Designing a minibinder against a putative beta-D-galactosidase from Eubacteriales

The site on this putative beta-D-galactosidase from Eubacteriales posed a mixed chemical problem. A helix, a loop and an exposed strand edge placed greasy side chains among charged ones, so a binder had to cover nonpolar surface while satisfying the polar groups beside it. Every effect described here came from scoring predicted structures, and neither the structures nor the outcomes were confirmed by experiment.

Target sequence: MIFDKAQNMAQYYEGAPLLEKCAEFIRIFEAQNLPDGAYEIDGERVFANIQSYRTGPQTPESRFEAHKKYIDVQYIVSGIEKIRWAKLGDLTQVEERYSKGQDIAFYTGDSRFDFVLTKGTFLMLYPQDAHMPGISDEKDVNVRKIVFKIAANG

Starting binder, 68 residues: MSFDDESINGFFYTDDDGDEYLVAYYSASISVEELERILSGRRLSLSELKRFLSSIPGLRFHIYKVRR

Structure prediction before any mutation:
């Protein structure tokens, strides 16, 4: 995984060239204040979901999730979100939806690290990076974020 | 040297199939209002839209398809 400020995103282009398309979309989003919704950036190789929701405490029903087909780049537009992280291999799978054409599976286990994302930060999550999003840091707040999907295989 | 300091303009466009796009462009030479006026009442295909935008000298642009 990579956790940094979006102003440093260019440092990672050599290892992830399609990340440059995400950075350009962020510049356009900020200039135009694009509405929530889904946007194709480069066909099925790169796309974005602009979404808003309220954070909440972890519950017994909370699960880690992971993806096989796409790398996540989660960019916080506004608010504060805690995203719990673990190595996928350290967790127990409890559900998979790949057989139903959805790029997601769910896991239980202990978090290895908790990332606190704030305005202008991003978290890049590879298929081996399990994450539990939407968690409150200190209090429940409204979050607006952009979730980019980058094809994991060229 | 980069021209990333230019104004970024954008508008939503619906093509002849009813698909919606965000058109974003970098230029001081043409306004959003001028482009919207030229395109008003037309339902160009995506290819025709790209061809038209490409014909404007010095225009850098991106077209992002809006999904549902």
């Amino acid at each position: 995984m990579i956790f940094d400020k979006a102003q440093n995103m260019a440092q990672y282009y050599e290892g992830a060239p399609l990340l440059e398309k995400c950075a350009e979309f962020i510049r356009i989003f900020e200039a135009q204040n694009l509405p929530d919704g889904a946007y194709e950036i480069d066909g099925e190789r790169v796309f974005a979901n602009i979404q808003s929701y309220r954070t909440g405490p972890q519950t017994p029903e909370s699960r880690f999730e992971a993806h096989k087909k796409y790398i996540d780049v989660q960019y916080i537009v506004s608010g504060i979100e805690k995203i719990r992280w673990a190595k996928l291999g350290d967790l127990t799978q409890v559900e998979e939806r790949y057989s139903k054409g959805q790029d997601i599976a769910f896991y239980t286990g202990d978090s290895r690290f908790d990332f606190v994302l704030t305005k202008g930060t991003f978290l890049m999550l590879y298929p081996q990076d399990a994450h539990m999003p939407g968690i409150s840091d200190e209090k429940d707040v409204n979050v607006r974020k952009i979730v980019f999907k980058i094809a994991a295989n060229g | 040297m980069s021209f990333d300091d230019e104004s970024i303009n954008g508008f939503f466009y619906t093509d002849d199939d009813g698909d919606e796009y965000l058109v974003a462009y970098y230029s001081a030479s043409i306004s959003v209002e001028e482009l919207e006026r030229i395109l008003s009442g037309r339902r160009l295909s995506l290819s025709e839209l790209k061809r038209f935008l490409s014909s404007i000298p010095g225009l850098r642009f991106h077209i992002y398809k809006v999904r549902r």

The binder began with three strands against the site. Its first two faced the target's helix and loop, while its third paired with the target's backbone at A38 and E40. Each mutant was made from the best design so far, called the parent, and compared with it.

The first mutant was G10L+V66L. Binder G10 had made a backbone hydrogen bond to target Q32, and V66 had rested against target Y39. The predicted effect was negative. No reliable pose emerged, so although leucine may have crowded the space beside Q32, neither edit could be blamed alone.

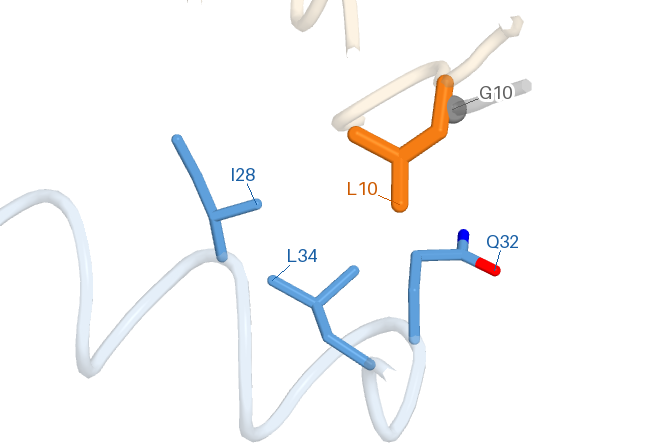
G10L is shown near target I28, Q32 and L34, with the old side chain gray, the new one orange and target residues blue. These views use one predicted model apiece and draw its polar contacts as dashes; the text follows the consensus of the predictions, so the two can differ.

In N9L+Y26S+K65Y, the outgoing N9 had grazed target Q32, Y26 had hydrogen-bonded to target E24, and K65 had held target E40 through backbone pairing and packing. This mutant was predicted to bind far worse. Its placement was uncertain, and the loss of two side chains suited to glutamate partners was only a possible cause.

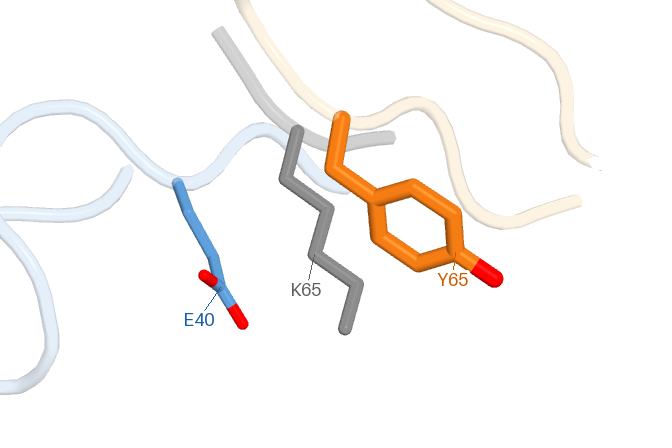
K65Y is shown with target E40.

L22E replaced a second-strand leucine that lay against target L34. The modelled interface deteriorated sharply, leaving no dependable pose. A carboxylate is costly to strip of water, and it probably could not be accommodated against that nonpolar partner.

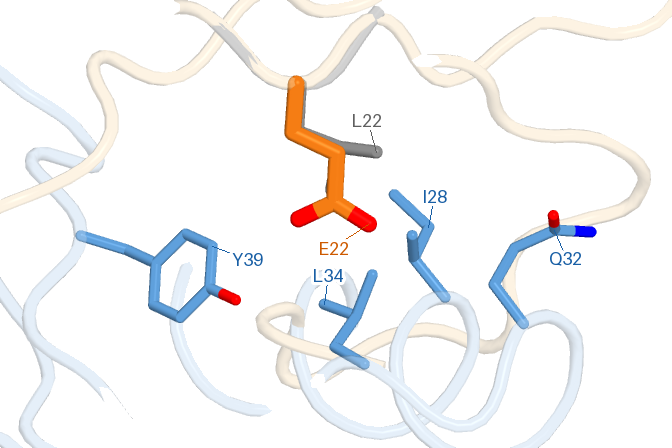
L22E, laid onto the parent's pose, is shown with target I28, Q32, L34 and Y39.

N9A+K65L+R67F again altered the light touch on target Q32 and the contact with target E40. Binder R67 had also paired with the backbone of target A38, packed against A38, E40 and F47, and formed a salt bridge to E40. The result was far inferior by the score. The binder could not be placed with confidence, perhaps because both positive charges near E40 were gone.

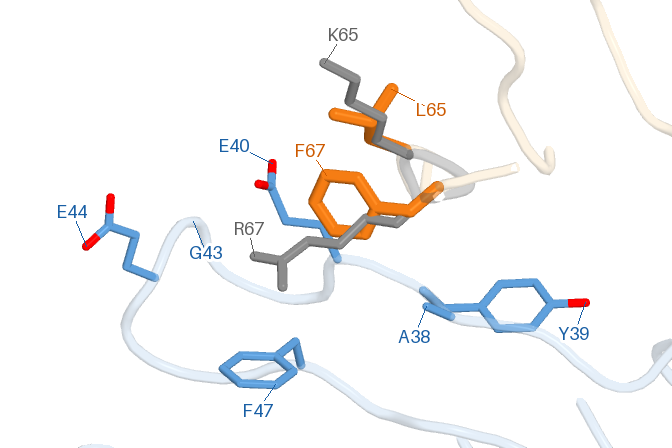
R67F and K65L are shown near target A38, Y39, E40 and F47.

V66W changed a third-strand valine whose only partner had been target Y39. The modelled interaction got much stronger, and this mutant became the parent. Tryptophan spread across target P35, G37 and Y39 and hydrogen-bonded to Y39 and the backbone of D36. Binder L22 now reached target Y39 and binder Y64 reached target E40, although R67 lost its packing and salt bridge with E40. The indole probably suited this spot because it combined a broad nonpolar face with a hydrogen-bond donor.

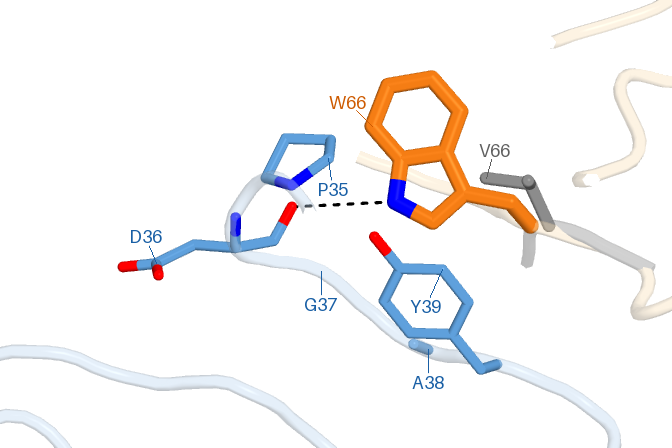
V66W is shown with target P35, D36, G37, A38 and Y39.

Next came I8V+Y26R+K65R. Binder I8 had packed against target R27, I28 and A31, with a backbone bond to Q32, while Y26 and K65 had engaged target E24 and E40 respectively. The predicted effect was strongly negative. Valine no longer reached R27, and R65 kept the backbone pairing but not the packing. R26 formed a salt bridge to E24 but sat close to the like charge of target R27, which may have offset that gain.

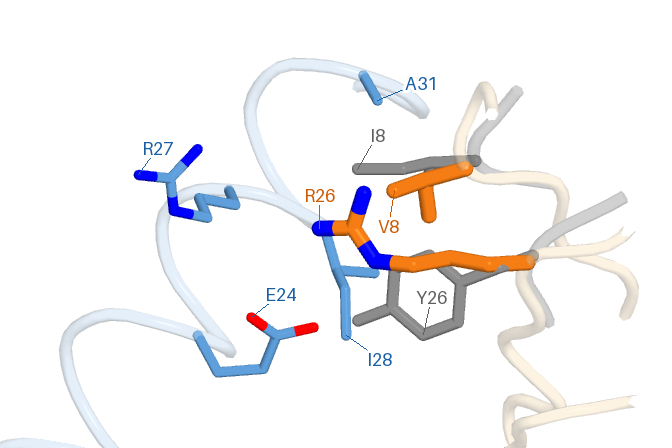
I8V and Y26R are shown with target E24, R27, I28 and A31.

R68N changed the binder's terminal residue, which had only skimmed target G37. It was predicted to bind worse. Asparagine brushed target D36 instead, and such faint contacts did not explain the decline.

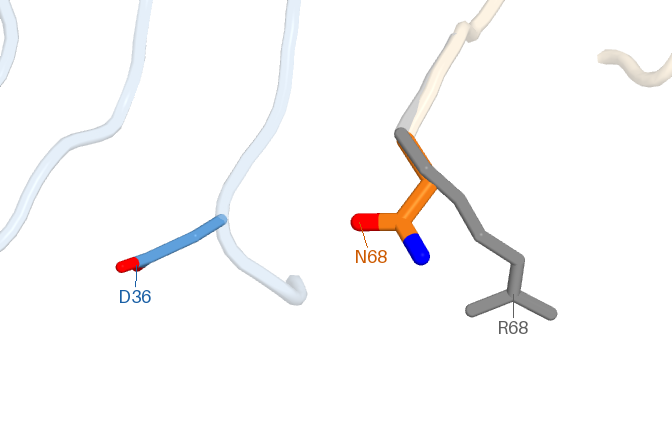
R68N is shown with target D36.

K65S shortened the lysine that lay against target E40 and paired with its backbone. The modelled interface deteriorated greatly. Serine preserved the pairing and added a hydrogen bond to E40, but the packing disappeared, as did the bond from binder G10 to target Q32. A short polar group apparently could not replace lysine's particular fit against the glutamate.

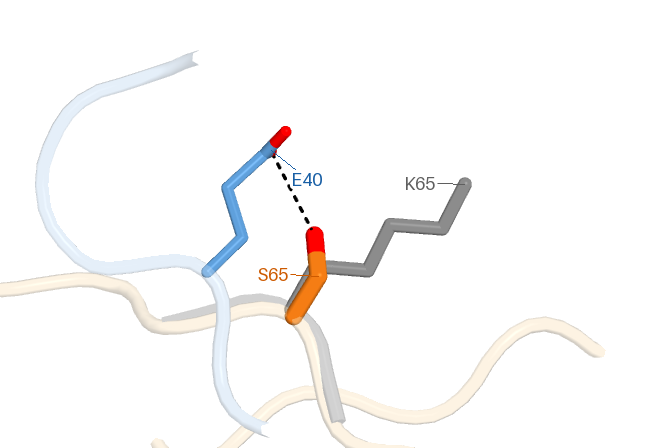
K65S is shown with target E40.

Y64F removed the hydroxyl from a binder ring nestled among target F25, I28, E40 and I41. The modelled interaction got weaker. Phenylalanine retained the same partners, so the hydroxyl seemed to matter in a way the contacts did not reveal.

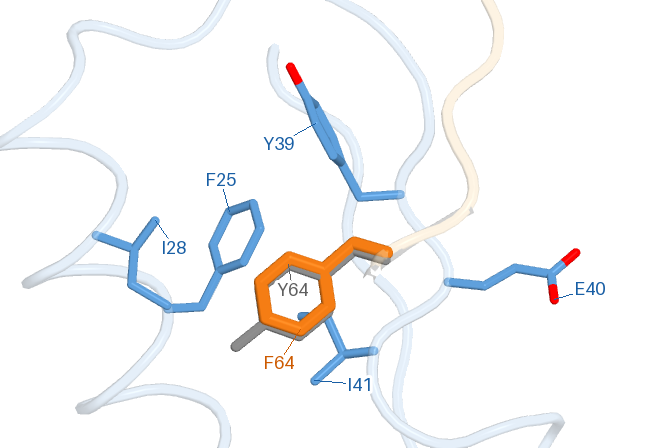
Y64F is shown with target F25, I28, Y39, E40 and I41.

D4S+I8L+Y64S combined a loop position that had no steady target contact with the isoleucine on the target helix and that same tyrosine. It scored as far inferior, and no trustworthy pose was found. Removing the ring probably left a gap over target F25, I28 and I41, though the leucine could also have contributed.

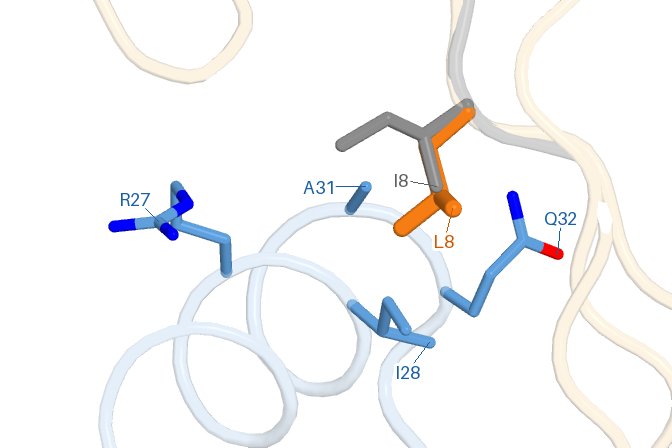
I8L, laid onto the parent's pose, is shown with target R27, I28, A31 and Q32.

In K50R+H62F+W66V, binder K50 had made no lasting target contact, H62 had leaned on target E24 and I28, and W66 had covered the target's loop and Y39. The mutant was predicted to bind much worse. R50 stayed clear and F62 kept the same partners, but valine touched only Y39. Binder L22 lost target Y39, while the R67 salt bridge to target E40 returned. Given the earlier V66W result, losing tryptophan was the likeliest cause, and the restored salt bridge did not rescue the design.

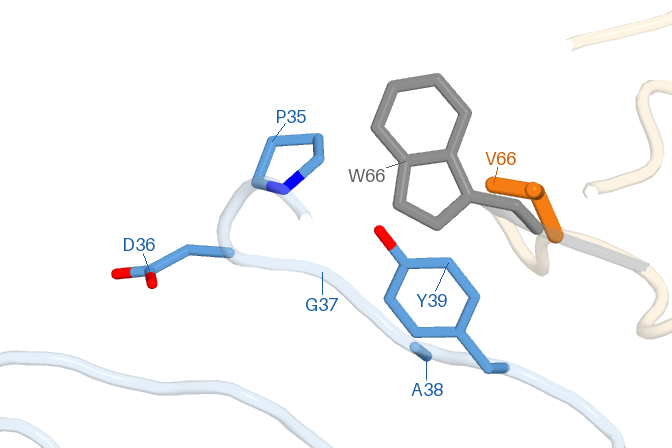
W66V is shown with target P35, D36, G37, A38 and Y39.

L22P replaced the leucine that now spanned target L34 and Y39. The predicted effect was heavily negative, with no convincing pose. Proline lacks a backbone NH and fits poorly within a strand, so it may have disturbed the binder's sheet as well as removing the leucine's packing.

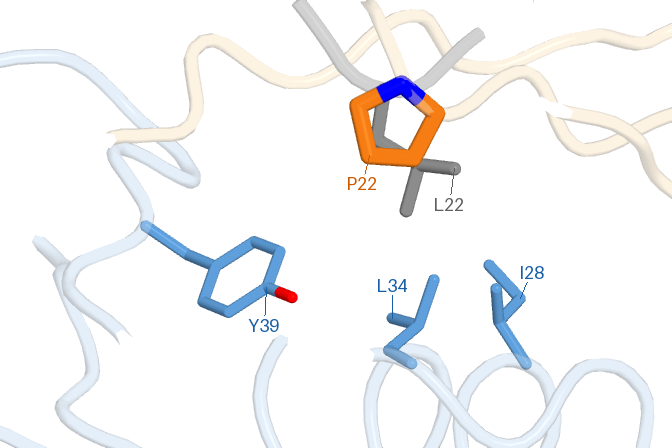
L22P is shown with target I28, L34 and Y39.

G10S+E20K+R68Q changed the glycine bonded to target Q32, a glutamate with no steady target contact, and the arginine grazing target G37. The modelled interface improved, and all three edits were carried forward. Serine kept the backbone bond and added packing and another hydrogen bond to Q32. K20 stayed off the target and Q68 still skimmed G37, while binder I8 lost target R27 and W66 lost G37. A small hydroxyl beside the glutamine's amide was a plausible source of the gain, but it was not tested alone.

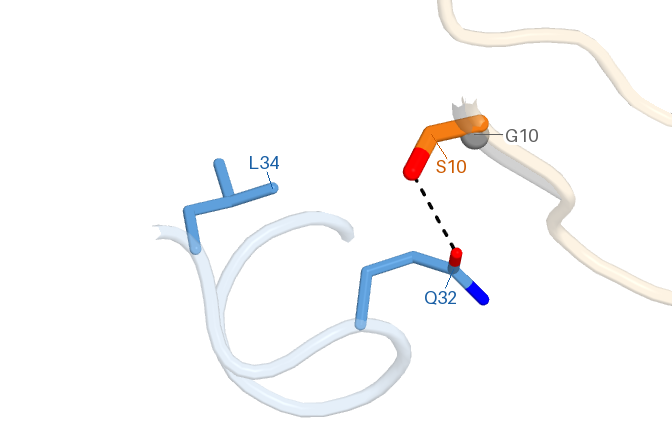
G10S is shown with target Q32 and L34.

D16S+A28N altered two binder loop residues, neither in steady contact with the target. This mutant was superior by the score and became the parent. The new residues also stayed off the target, so the contacts offered no explanation.

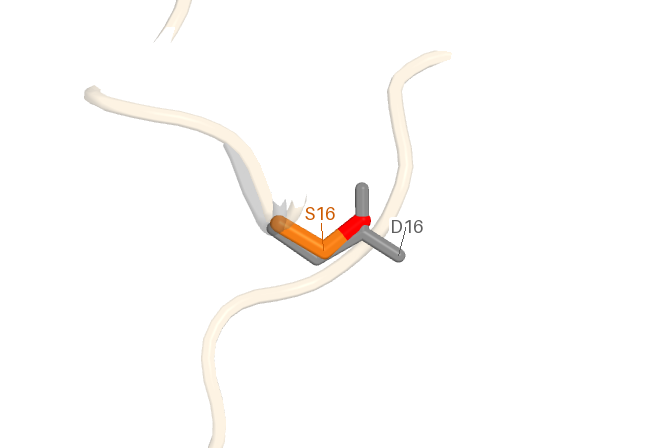
D16S is shown, with no target residue close enough to be drawn.

F12H swapped the first-strand ring that rested on target P35. The modelled interaction weakened. Histidine made only glancing contact with the proline, and binder Y64 lost target E40. The smaller, more polar ring probably covered P35 less well.

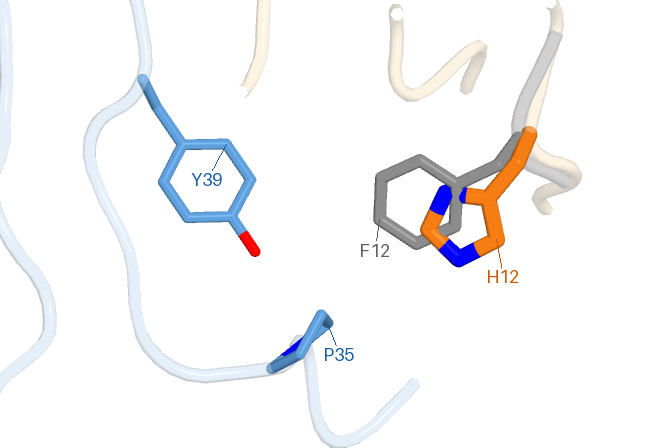
F12H is shown with target P35 and Y39.

A24L+I63F enlarged an alanine that sat against target I28 and an isoleucine that scarcely reached target E40. Predicted binding was far worse. Both replacements kept those contacts, but binder I8 lost target I28 and A31, and L22 lost target Y39. The added bulk, perhaps mainly at position 24, seemed to hold the neighbouring side chains off the surface.

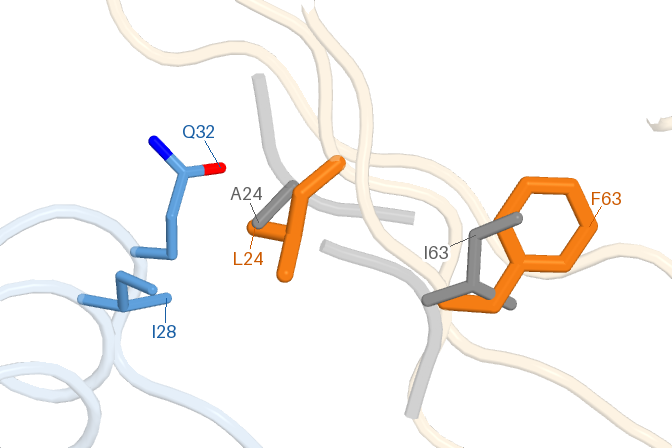
A24L and I63F are shown with target I28 and Q32.

N9R+F12V+Q68P changed the phenylalanine on target P35 and two residues that brushed target Q32 and G37. The modelled interface deteriorated markedly. R9 and P68 remained peripheral, and valine had no steady target contact. Binder I8 gained packing on target Q32 and W66 regained G37, but Y64 lost E40. Uncovering P35 would fit the F12H result, although the other edits may have added to the drop.

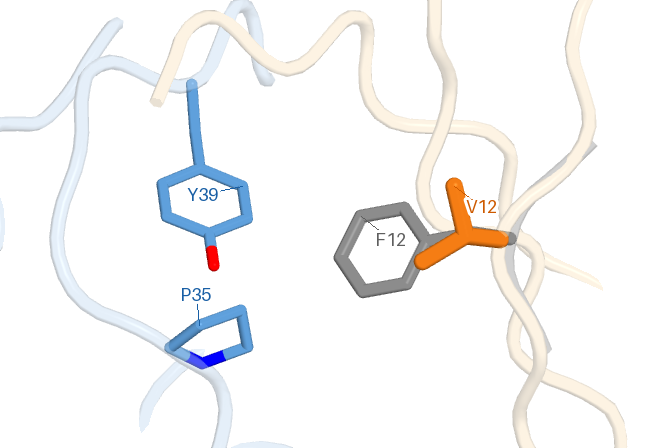
F12V is shown with target P35 and Y39.

N9Y+S10A changed two binder residues beside target Q32, which N9 had grazed and S10 had both packed against and hydrogen-bonded. The predicted effect was negative. Tyrosine hardly touched Q32, while alanine kept the packing but lost the hydrogen bonds. That supported a role for serine without isolating it.

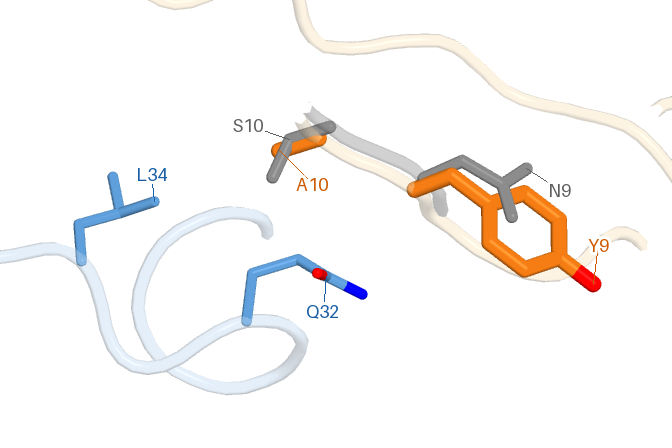
S10A and N9Y are shown with target Q32 and L34.

The best design overall carried G10S+D16S+E20K+A28N+V66W+R68Q. It was predicted to bind far better than the starting binder, and its interface was modelled with confidence.

Final sequence: MSFDDESINSFFYTDSDGDKYLVAYYSNSISVEELERILSGRRLSLSELKRFLSSIPGLRFHIYKWRQ

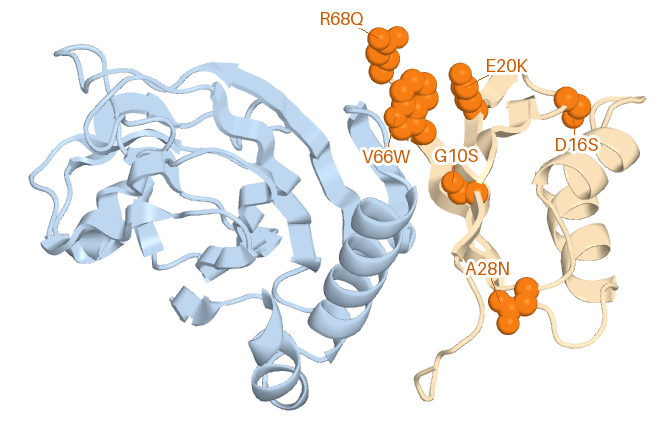
The final complex is shown with the target pale blue, the binder pale orange and the side chains that differ from the start as orange spheres.

The predictions favored a binder whose third strand paired with target A38 and E40 and presented tryptophan at 66 to target P35, D36 and Y39, the clearest single gain. They also favored tyrosine at 64 over target F25, I28 and I41, lysine at 65 along target E40, leucine at 22 against target L34 and Y39, and phenylalanine at 12 on target P35. With less certainty, because these positions changed only in combination, they favored isoleucine at 8 and a small residue at 24 against the target helix, serine at 10 beside target Q32, and histidine at 62 and tyrosine at 26 near target E24.

The changes to avoid, by these predictions, were a negative charge or proline at 22, smaller side chains at 12, 64, 65 or 66, and probably extra bulk at 10 or 24. Mutants that gained a salt bridge or hydrogen bond while giving up packing fared worse, so the modelled site seemed to want its nonpolar surface closely covered, with polar bonds added where they preserved that fit.